Mutating an antibody Fv against a Xanthomonas LprI family protein

The target is a lysozyme inhibitor LprI family protein from Xanthomonas.

Target sequence: MDLATTAQSNACWTKEVAQSQAHLNDYLQAARTRALTDFGLSADAFDAAQAAWRTYSERQCGNVRVLWGTASVALAKAASCRVDLNDQRSHDLWKSYLTYADRTPSIMPEPALRSGK

Starting Fv, numbered sequentially along each chain: VH: EVQLVESGGGVVQPGRSLRLSCAASGFTEIILFSHWVRQAPGKGLEWVAVIGNSGGIIYYADSVKGRFTISRDNSKSTLYLQMNNLRAEDTAVYYCARGGLPLRRRRGGPLYYLEYWGQGTLVTVSS VL: QSVLTQPPSVSAAPGQKVTISCSGSSSIDENYIVSWYQQLPGTAPKLLIYDNSNRPSGIPDRFSGSKSGTSATLGITGLQTGDEADYYCGTWDSKNAALVFGGGTKLTVL

Predicted complex (target, then binder):
């Protein structure tokens, strides 16, 4: 993120958060389908786990926002927190639901983890 | 009843742009991935791009990367391909296609096969 | 250079059996999952086989698929003149994040 102003930085992070969410949603839809069709997991069990994760992620990144207070970077830190948690969740869903125990290639590409904080 | 209909093909000069559309109807289940596949006259199939249902997963063939943009508007049930800086080698019939869903106790994910195909739209890039 | 290699053509008489091969290059994951497509003249491709060997609804059982290692085979028995078409194998190449097709095989029924 090489931006000249706080407003430009916040707009860039808004895009990054939205992209990470869309990325997670694609993995989530595939994982849910596989969980229900191949593993016999109930929709309630799958959706409850995801809802619990969403609550956790909102509270964790809300705490990051508070930690940085009124600092000009506070929004960027909270956004980076959301991107990191979204990307980690995508990877966790891929590993849990979208791979095979044998050497069969995974159902979807391994999602990239964002490096850094 | 399931239908994919491409439109927007035509004759254009090299260096110009064209946008293709693919209207989907009759689908009662979520299809995770939508694709563009092209076929030059007298040639085989060449995959062009894929997009996930939420627009988060996107991949391109190396031959079009940086020039073509796949997108979707789920409110209109429509897939798009924006083709910029067109070249003669982009001349082809362009098909939209949708992957299947994994069936119970099956291998293969939605990226491994193309279950639904449109009729194609012809793009001709010539001087 | 092709990730998936097919013979350019095969032929057999009506009522006979034919096989069409699809060979993965050394660069492909040997556990790749193959699909097969039929393209009748002047039409869009149609899915024949997915998951190496499964037929979608509406595909008769005289079409069969198998795979061993990096080699896959489409089998067609009881050939009909209406089977005259181009046949493609395809897979997702996870290493290069791309869907790939073989070069296609033209089946002639004589």
């Amino acid at each position: 993120m090489d931006l000249a102003t706080t407003a430009q930085s916040n707009a860039c992070w808004t895009k990054e958060v939205a992209q990470s969410q869309a990325h997670l949603n694609d993995y989530l839809q595939a994982a849910r389908t596989r969980a229900l069709t191949d593993f016999g997991l109930s929709a309630d069990a799958f959706d409850a786990a995801q809802a619990a994760w969403r609550t956790y992620s909102e509270r964790q990144c809300g705490n990051v926002r508070v930690l940085w207070g009124t600092a000009s970077v506070a929004l960027a830190k909270a956004a980076s927190c959301r991107v990191d948690l979204n990307d980690q969740r995508s990877h966790d869903l891929w590993k849990s639901y979208l791979t095979y125990a044998d050497r069969t290639p995974s159902i979807m590409p391994e999602p990239a983890l964002r490096s850094g904080k | 009843e399931v239908q994919l209909v491409e439109s927007g093909g035509g004759v254009v000069q090299p260096g110009r742009s064209l946008r293709l559309s693919c209207a989907a109807s009759g689908f009662t289940e979520i299809i995770l991935f939508s694709h563009w596949v092209r076929q030059a006259p007298g040639k085989g199939l060449e995959w062009v791009a894929v997009i996930g249902n939420s627009g988060g997963i996107i991949y391109y063939a190396d031959s079009v990367k940086g020039r073509f943009t796949i997108s979707r508007d789920n409110s209109k049930s429509t897939l798009y391909l924006q083709m910029n800086n067109l070249r003669a080698e982009d001349t082809a019939v362009y098909y939209c296609a949708r992957g299947g869903l994994p069936l119970r106790r099956r291998r293969g994910g939605p990226l491994y096969y193309l279950e639904y195909w449109g009729q194609g739209t012809l793009v001709t890039v010539s001087s | 250079q092709s990730v998936l290699t097919q013979p350019p053509s095969v032929s057999a008489a009506p009522g006979q059996k034919v096989t069409i091969s699809c060979s993965g290059s050394s660069s492909i994951d040997e556990n790749y999952i193959v699909s097969w497509y039929q393209q009748l003249p002047g039409t869009a491709p149609k899915l024949l086989i997915y998951d190496n060997s499964n037929r979608p609804s509406g595909i008769p059982d005289r079409f069969s698929g198998s795979k061993s290692g990096t080699s896959a085979t489409l089998g067609i028995t009881g050939l009909q003149t209406g089977d005259e078409a181009d046949y493609y194998c395809g897979t997702w190449d996870s290493k290069n994040a791309a869907l790939v097709f073989g070069g296609g095989t033209k089946l002639t029924v004589l």

All structures and binding outcomes here are computed predictions, not measurements.

1. The first trial changes VH I to Q at position 57 and VH G to I at position 109. VH I57 rests against target D26 and Y27, with a backbone hydrogen bond to D26, while VH G109 grazes target I107. Carrying both mutations, the binder is predicted to bind far worse than the starting template, which stays. The variant cannot be placed reliably on the target. Lost nonpolar packing or a crowded CDR-H3 could be responsible.

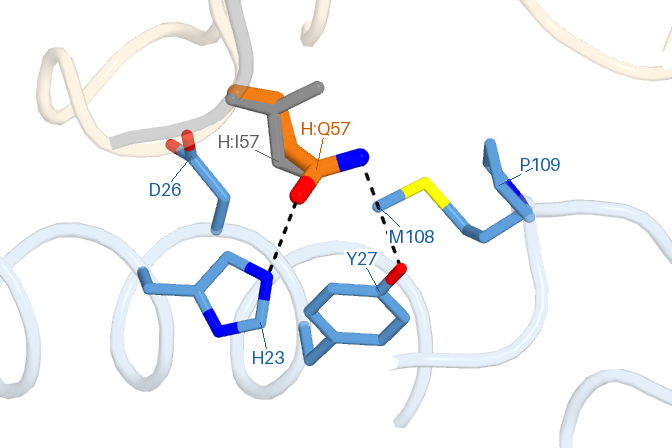
VH I to Q at position 57 near target D26 and Y27, with the old side chain gray, the new one orange and target residues blue. Each close-up shows one of several predicted models, with close polar atoms joined by dashes; the discussion ignores those that don't recur across predictions.

2. Next is VH N to Q at position 53, where the asparagine hydrogen bonds to target Q29 and, through its backbone, to target D26. Against the template, predicted binding is a tie, so the mutation is not kept. Glutamine retains the backbone bond and trades the Q29 bond for packing, apparently an even exchange. VL N31 also loses contact with target P105.

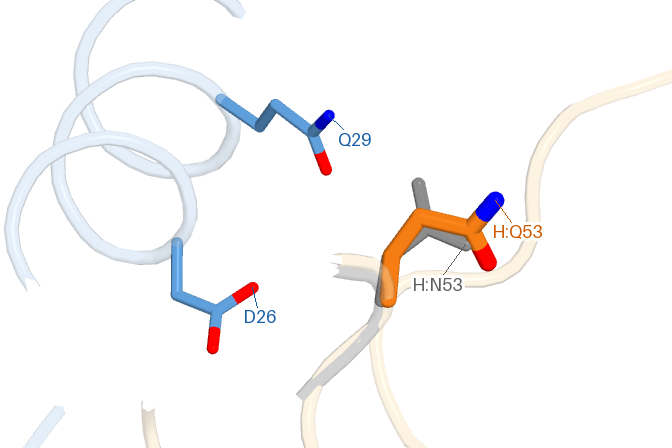
VH N to Q at position 53 beside target D26 and Q29.

3. This trial combines VH G to Q at position 99, VL W to F at position 92 and VL A to R at position 98. Only VL W92 has a steady partner, target P109. Computed against the template, the outcome is positive for binding, and all three carry forward. VL F92 still meets P109, the other two make no lasting contact, and VL N31 leaves target P105. The contacts don't explain the gain.

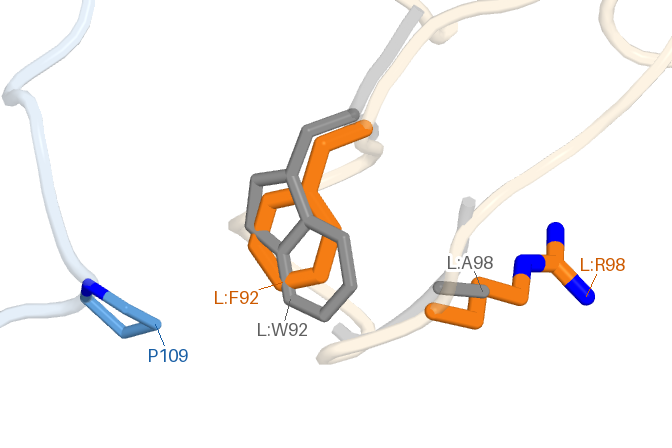
VL W to F at position 92 and A to R at position 98, with target P109.

4. Here VL goes from L to E at position 99, a site with no regular target contact. The binder is expected to bind as before, and the template stays. Glutamate finds no partner either, which probably explains why the charge is tolerated. Elsewhere, VL N31 regains target P105 while VL I33 loses target T104.

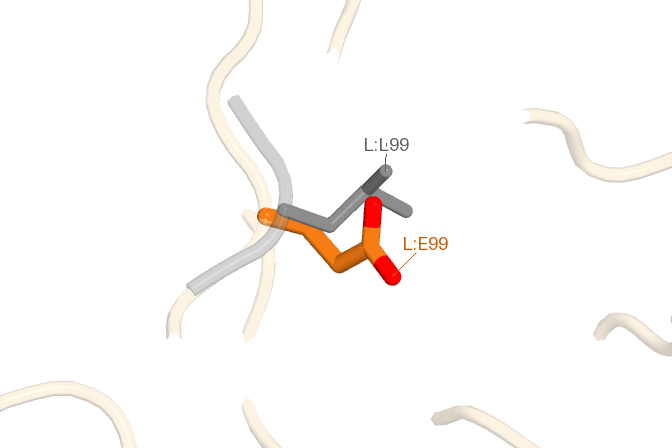
VL L to E at position 99, with no target residue near enough to show.

5. The mutation is VH I to F at position 30, where isoleucine only brushes target Q29. Predicted binding improves, and this becomes the template. The ring lies against target Q29, A30 and T33, likely covering a stretch of helix that isoleucine could not reach. VH L32 shifts from target Q29 and A30 to M108, and VH S54 gains packing against target D26 and a hydrogen bond to Q29. VL F92 loses target P109.

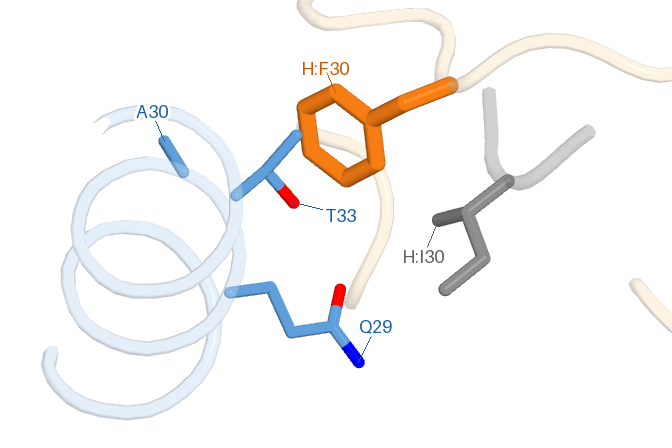
VH I to F at position 30 with target Q29, A30 and T33.

6. Two VH neighbors change, L to G at position 111 and Y to N at position 112. In the current template, VH L111 has no steady partner and VH Y112 just reaches target S106. In summary, the prediction is an improvement, and both join the template. VH G111 makes no lasting contact and VH N112 skims target I107, but VL D29 now meets target P105 and VL S94 hydrogen bonds to target S106. Trimming CDR-H3 may let VL settle closer, though neither mutation is tested alone.

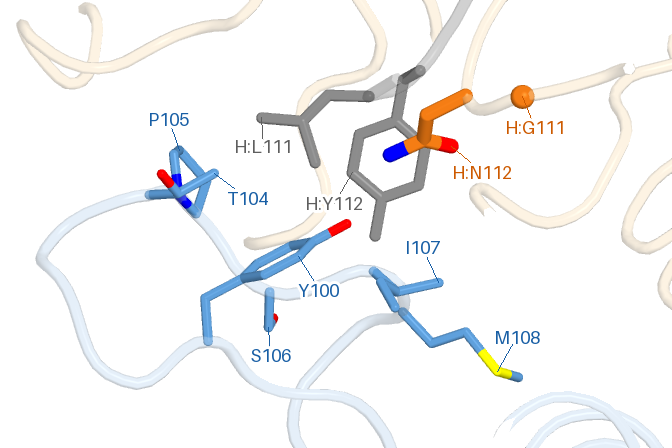
VH L to G at position 111 and Y to N at position 112, near target Y100 and T104 through M108.

7. This trial takes VH G to I at position 55, VL N to T at position 31 and VL F to I at position 92. VH G55 grazes target A22 and D26, VL N31 leans on target R103 and bonds to its backbone, and VL F92 brushes target I107. With these mutations, the binder is predicted to bind far worse than the template, so they are dropped. VL T31 touches target R103 and P105 without the hydrogen bond, VL I92 has no steady contact, and VH I55 adds nothing. Other losses include the bond from VH N53 to target Q29, so weaker polar anchoring is a plausible cause.

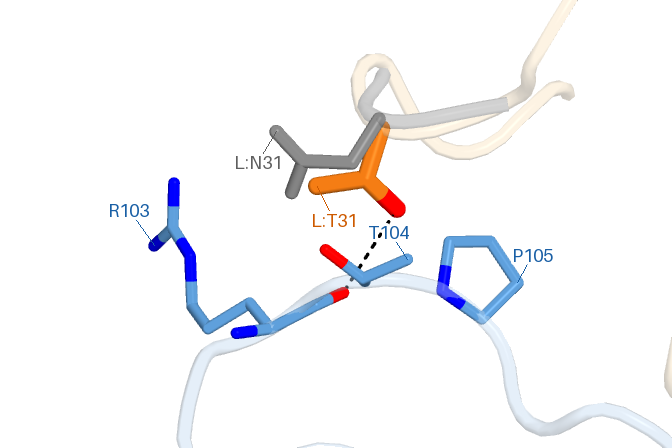
VL N to T at position 31 beside target R103, T104 and P105.

8. The VH mutations are G to K at position 52 and L to Y at position 101. The glycine lightly touches target D26, and the leucine sits against target A30, T33 and R34. In modelled binding, the advantage goes to the template by a wide margin. No dependable pose emerges for the variant. Both replacements are larger, so crowding along the helix is a reasonable guess.

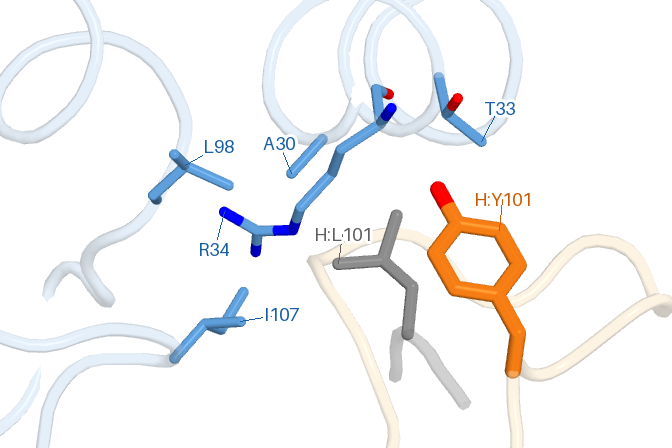
VH L to Y at position 101, overlaid on the template's pose, with target A30, T33 and R34.

9. Three VH sites change: F to L at position 30, G to D at position 55 and L to R at position 103. VH F30 covers target Q29, A30 and T33, VH G55 grazes target A22 and D26, and VH L103 spans target T33, R34, T37 and D38. The computed outcome is strongly negative for binding, and the template stands. VH L30 misses target A30, VH R103 has no stable contact, and VH D55 remains marginal. Hydrogen bonds to target D38 and S106 also disappear. Reduced helix coverage probably hurts, perhaps along with like charges placed near target R34 and D26.

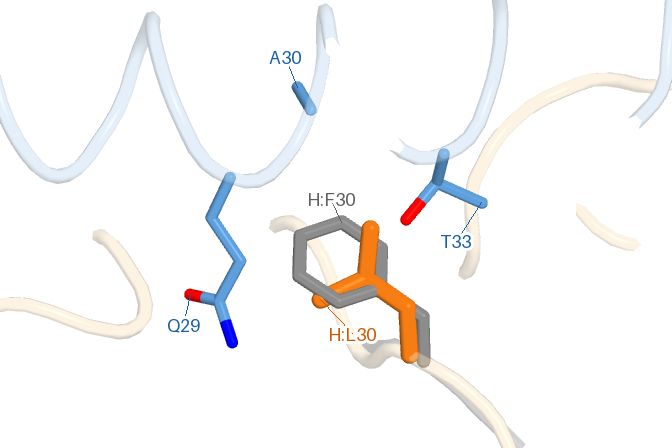
VH F to L at position 30 with target Q29, A30 and T33.

10. Now VH goes from I to T at position 57, where isoleucine packs against target D26 and Y27. Binding afterward is predicted to be about unchanged, so the template keeps isoleucine. Threonine preserves the backbone bond to D26 and adds another hydrogen bond to it. That may offset the lost packing and the lost bond from VL S94 to target S106.

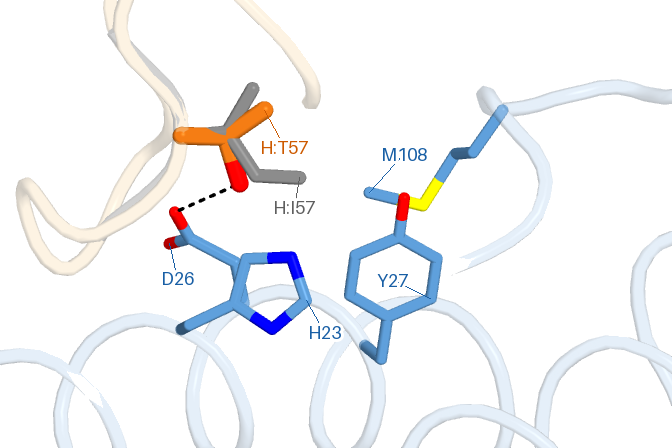
VH I to T at position 57 near target H23, D26 and Y27.

11. The single mutation is VH F to I at position 33, whose ring rests on target M108. The prediction amounts to a large setback, and phenylalanine stays. The variant has no convincing placement on the target. Aromatic rings pair well with methionine, and a shorter, branched side chain probably cannot fill the same space despite being hydrophobic.

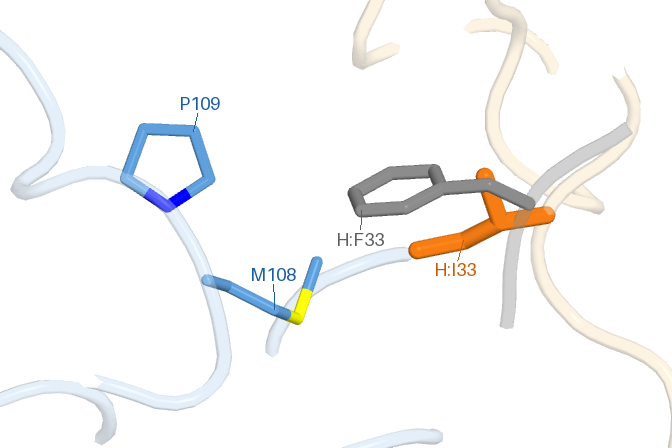
VH F to I at position 33 with target M108 and P109.

12. This trial pairs VH G to T at position 56 with VH L to T at position 101. The glycine backbone bonds to target D26, and the leucine contacts target A30, T33 and R34. Carrying the pair, the binder is expected to bind far worse than the template, which is retained. The bound arrangement is too uncertain to read. Threonine might distort the CDR-H2 turn, underfill the leucine's site, or both.

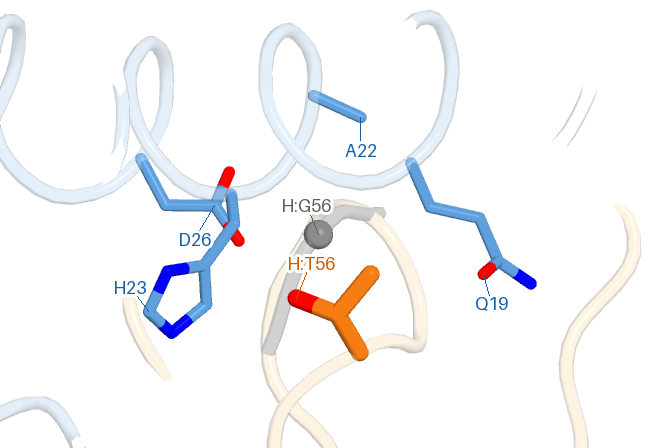
VH G to T at position 56 near target A22, H23 and D26.

13. The mutations are VH S to G at position 54, VH L to A at position 103 and VL D to F at position 29. VH S54 contacts target N25 and D26 and hydrogen bonds to D26 and Q29. VH L103 covers target T33, R34, T37 and D38, and VL D29 meets target P105. Predicted binding heavily favors the template. VH G54 keeps only its backbone bond, VH A103 scarcely reaches D38, and VL F29 has no steady partner. New contacts from VH G55 to target D26 and VL Y32 to target P105 apparently cannot make up for the losses along the helix.

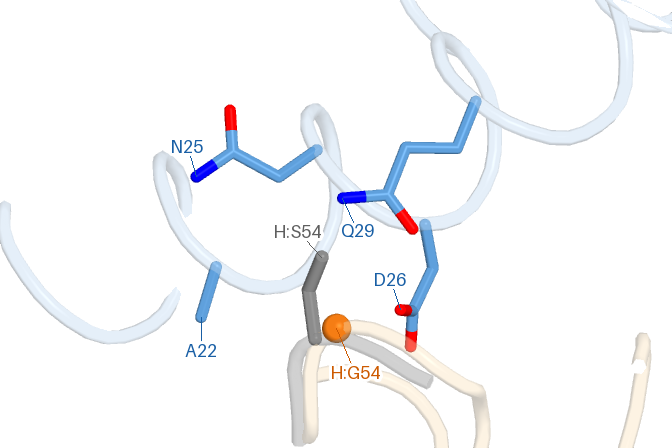
VH S to G at position 54 with target N25, D26 and Q29.

14. Here VH takes F to M at position 33, N to F at position 53 and L to F at position 103. The old residues respectively rest on target M108, bond to target D26 and Q29, and cover target T33, R34, T37 and D38. Computed against the template, the result is sharply negative, and nothing carries forward. VH M33 hardly meets M108, VH F53 swaps the Q29 bond for packing, and VH F103 holds only T33. VH P102 gains target T33, but VH F30 loses its helix contacts, suggesting a wider shift in fit.

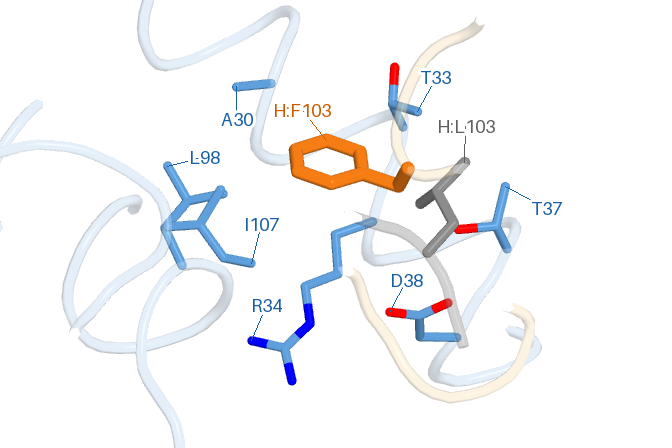
VH L to F at position 103 near target T33, R34, T37 and D38.

15. This VH set is F to Y at position 33, N to Y at position 53 and R to N at position 105. Their target partners are, in order, M108, the D26 and Q29 pair, and T37. The binder is now predicted to bind much less readily, so the template remains. VH Y33 only skims target M108 and P109, VH Y53 keeps just the backbone bond, and VH N105 loses T37. Each site gives something up, so any could contribute.

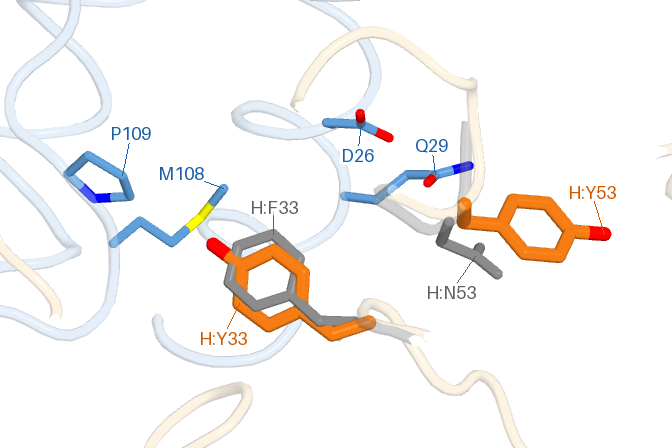
VH F to Y at position 33 and N to Y at position 53, with target D26, Q29, M108 and P109.

16. This trial combines VH I to K at position 57, VL N to D at position 31 and VL Y to F at position 32. VH I57 engages target D26 and Y27, VL N31 bonds to the backbone of target R103, and VL Y32 grazes target P105. Modelled binding afterward is greatly reduced, and the template stays. Without a trustworthy pose, the cause is unclear. Lysine may fit poorly, and aspartate lacks the amide that could donate a hydrogen bond to the target backbone.

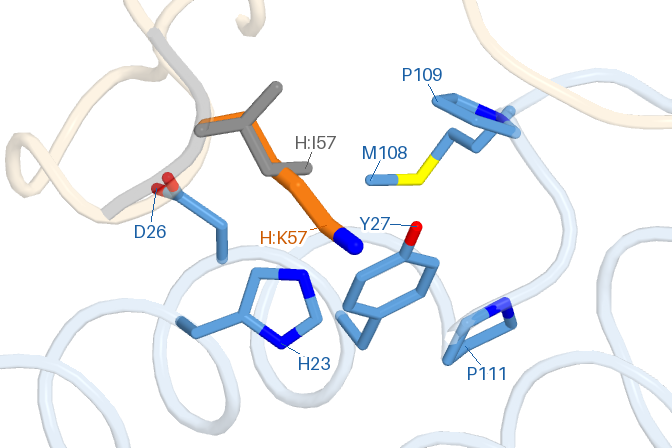
VH I to K at position 57, overlaid on the template's pose, near target H23, D26 and Y27.

The best design is the template from trial 6, predicted to bind far better than the start and with a confidently modelled interface. Its new residues are F30, Q99, G111 and N112 in VH, and F92 and R98 in VL.

Final sequence: VH: EVQLVESGGGVVQPGRSLRLSCAASGFTEFILFSHWVRQAPGKGLEWVAVIGNSGGIIYYADSVKGRFTISRDNSKSTLYLQMNNLRAEDTAVYYCARQGLPLRRRRGGPGNYLEYWGQGTLVTVSS VL: QSVLTQPPSVSAAPGQKVTISCSGSSSIDENYIVSWYQQLPGTAPKLLIYDNSNRPSGIPDRFSGSKSGTSATLGITGLQTGDEADYYCGTFDSKNARLVFGGGTKLTVL

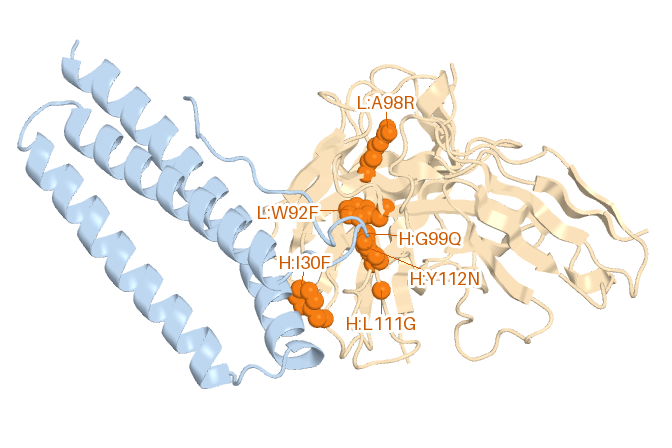
The final complex, with the target pale blue, the binder pale orange and side chains that differ from the start as orange spheres.

The predictions favor a binder that holds both the target's helical stretch from N25 to D38 and its loop from R103 to P109. On the helix, they favor nonpolar cover from phenylalanine at VH 30 and leucines at VH 101 and 103, although the leucines are only ever replaced alongside other residues. Around target D26 and Q29, they favor a compact CDR-H2 turn that offers backbone hydrogen bonds, with serine at VH 54, asparagine or glutamine at VH 53, and isoleucine or threonine at VH 57.

On the loop, the clearest predicted preference is phenylalanine at VH 33 against target M108. Small polar residues at VL 31 and 94 supply hydrogen bonds to target R103 and S106, and the smaller pair at VH 111 and 112 is favored. The predictions argue against isoleucine at VH 33 and, less certainly because the mutations come in groups, against enlarging the CDR-H2 glycines or replacing the helix-facing leucines.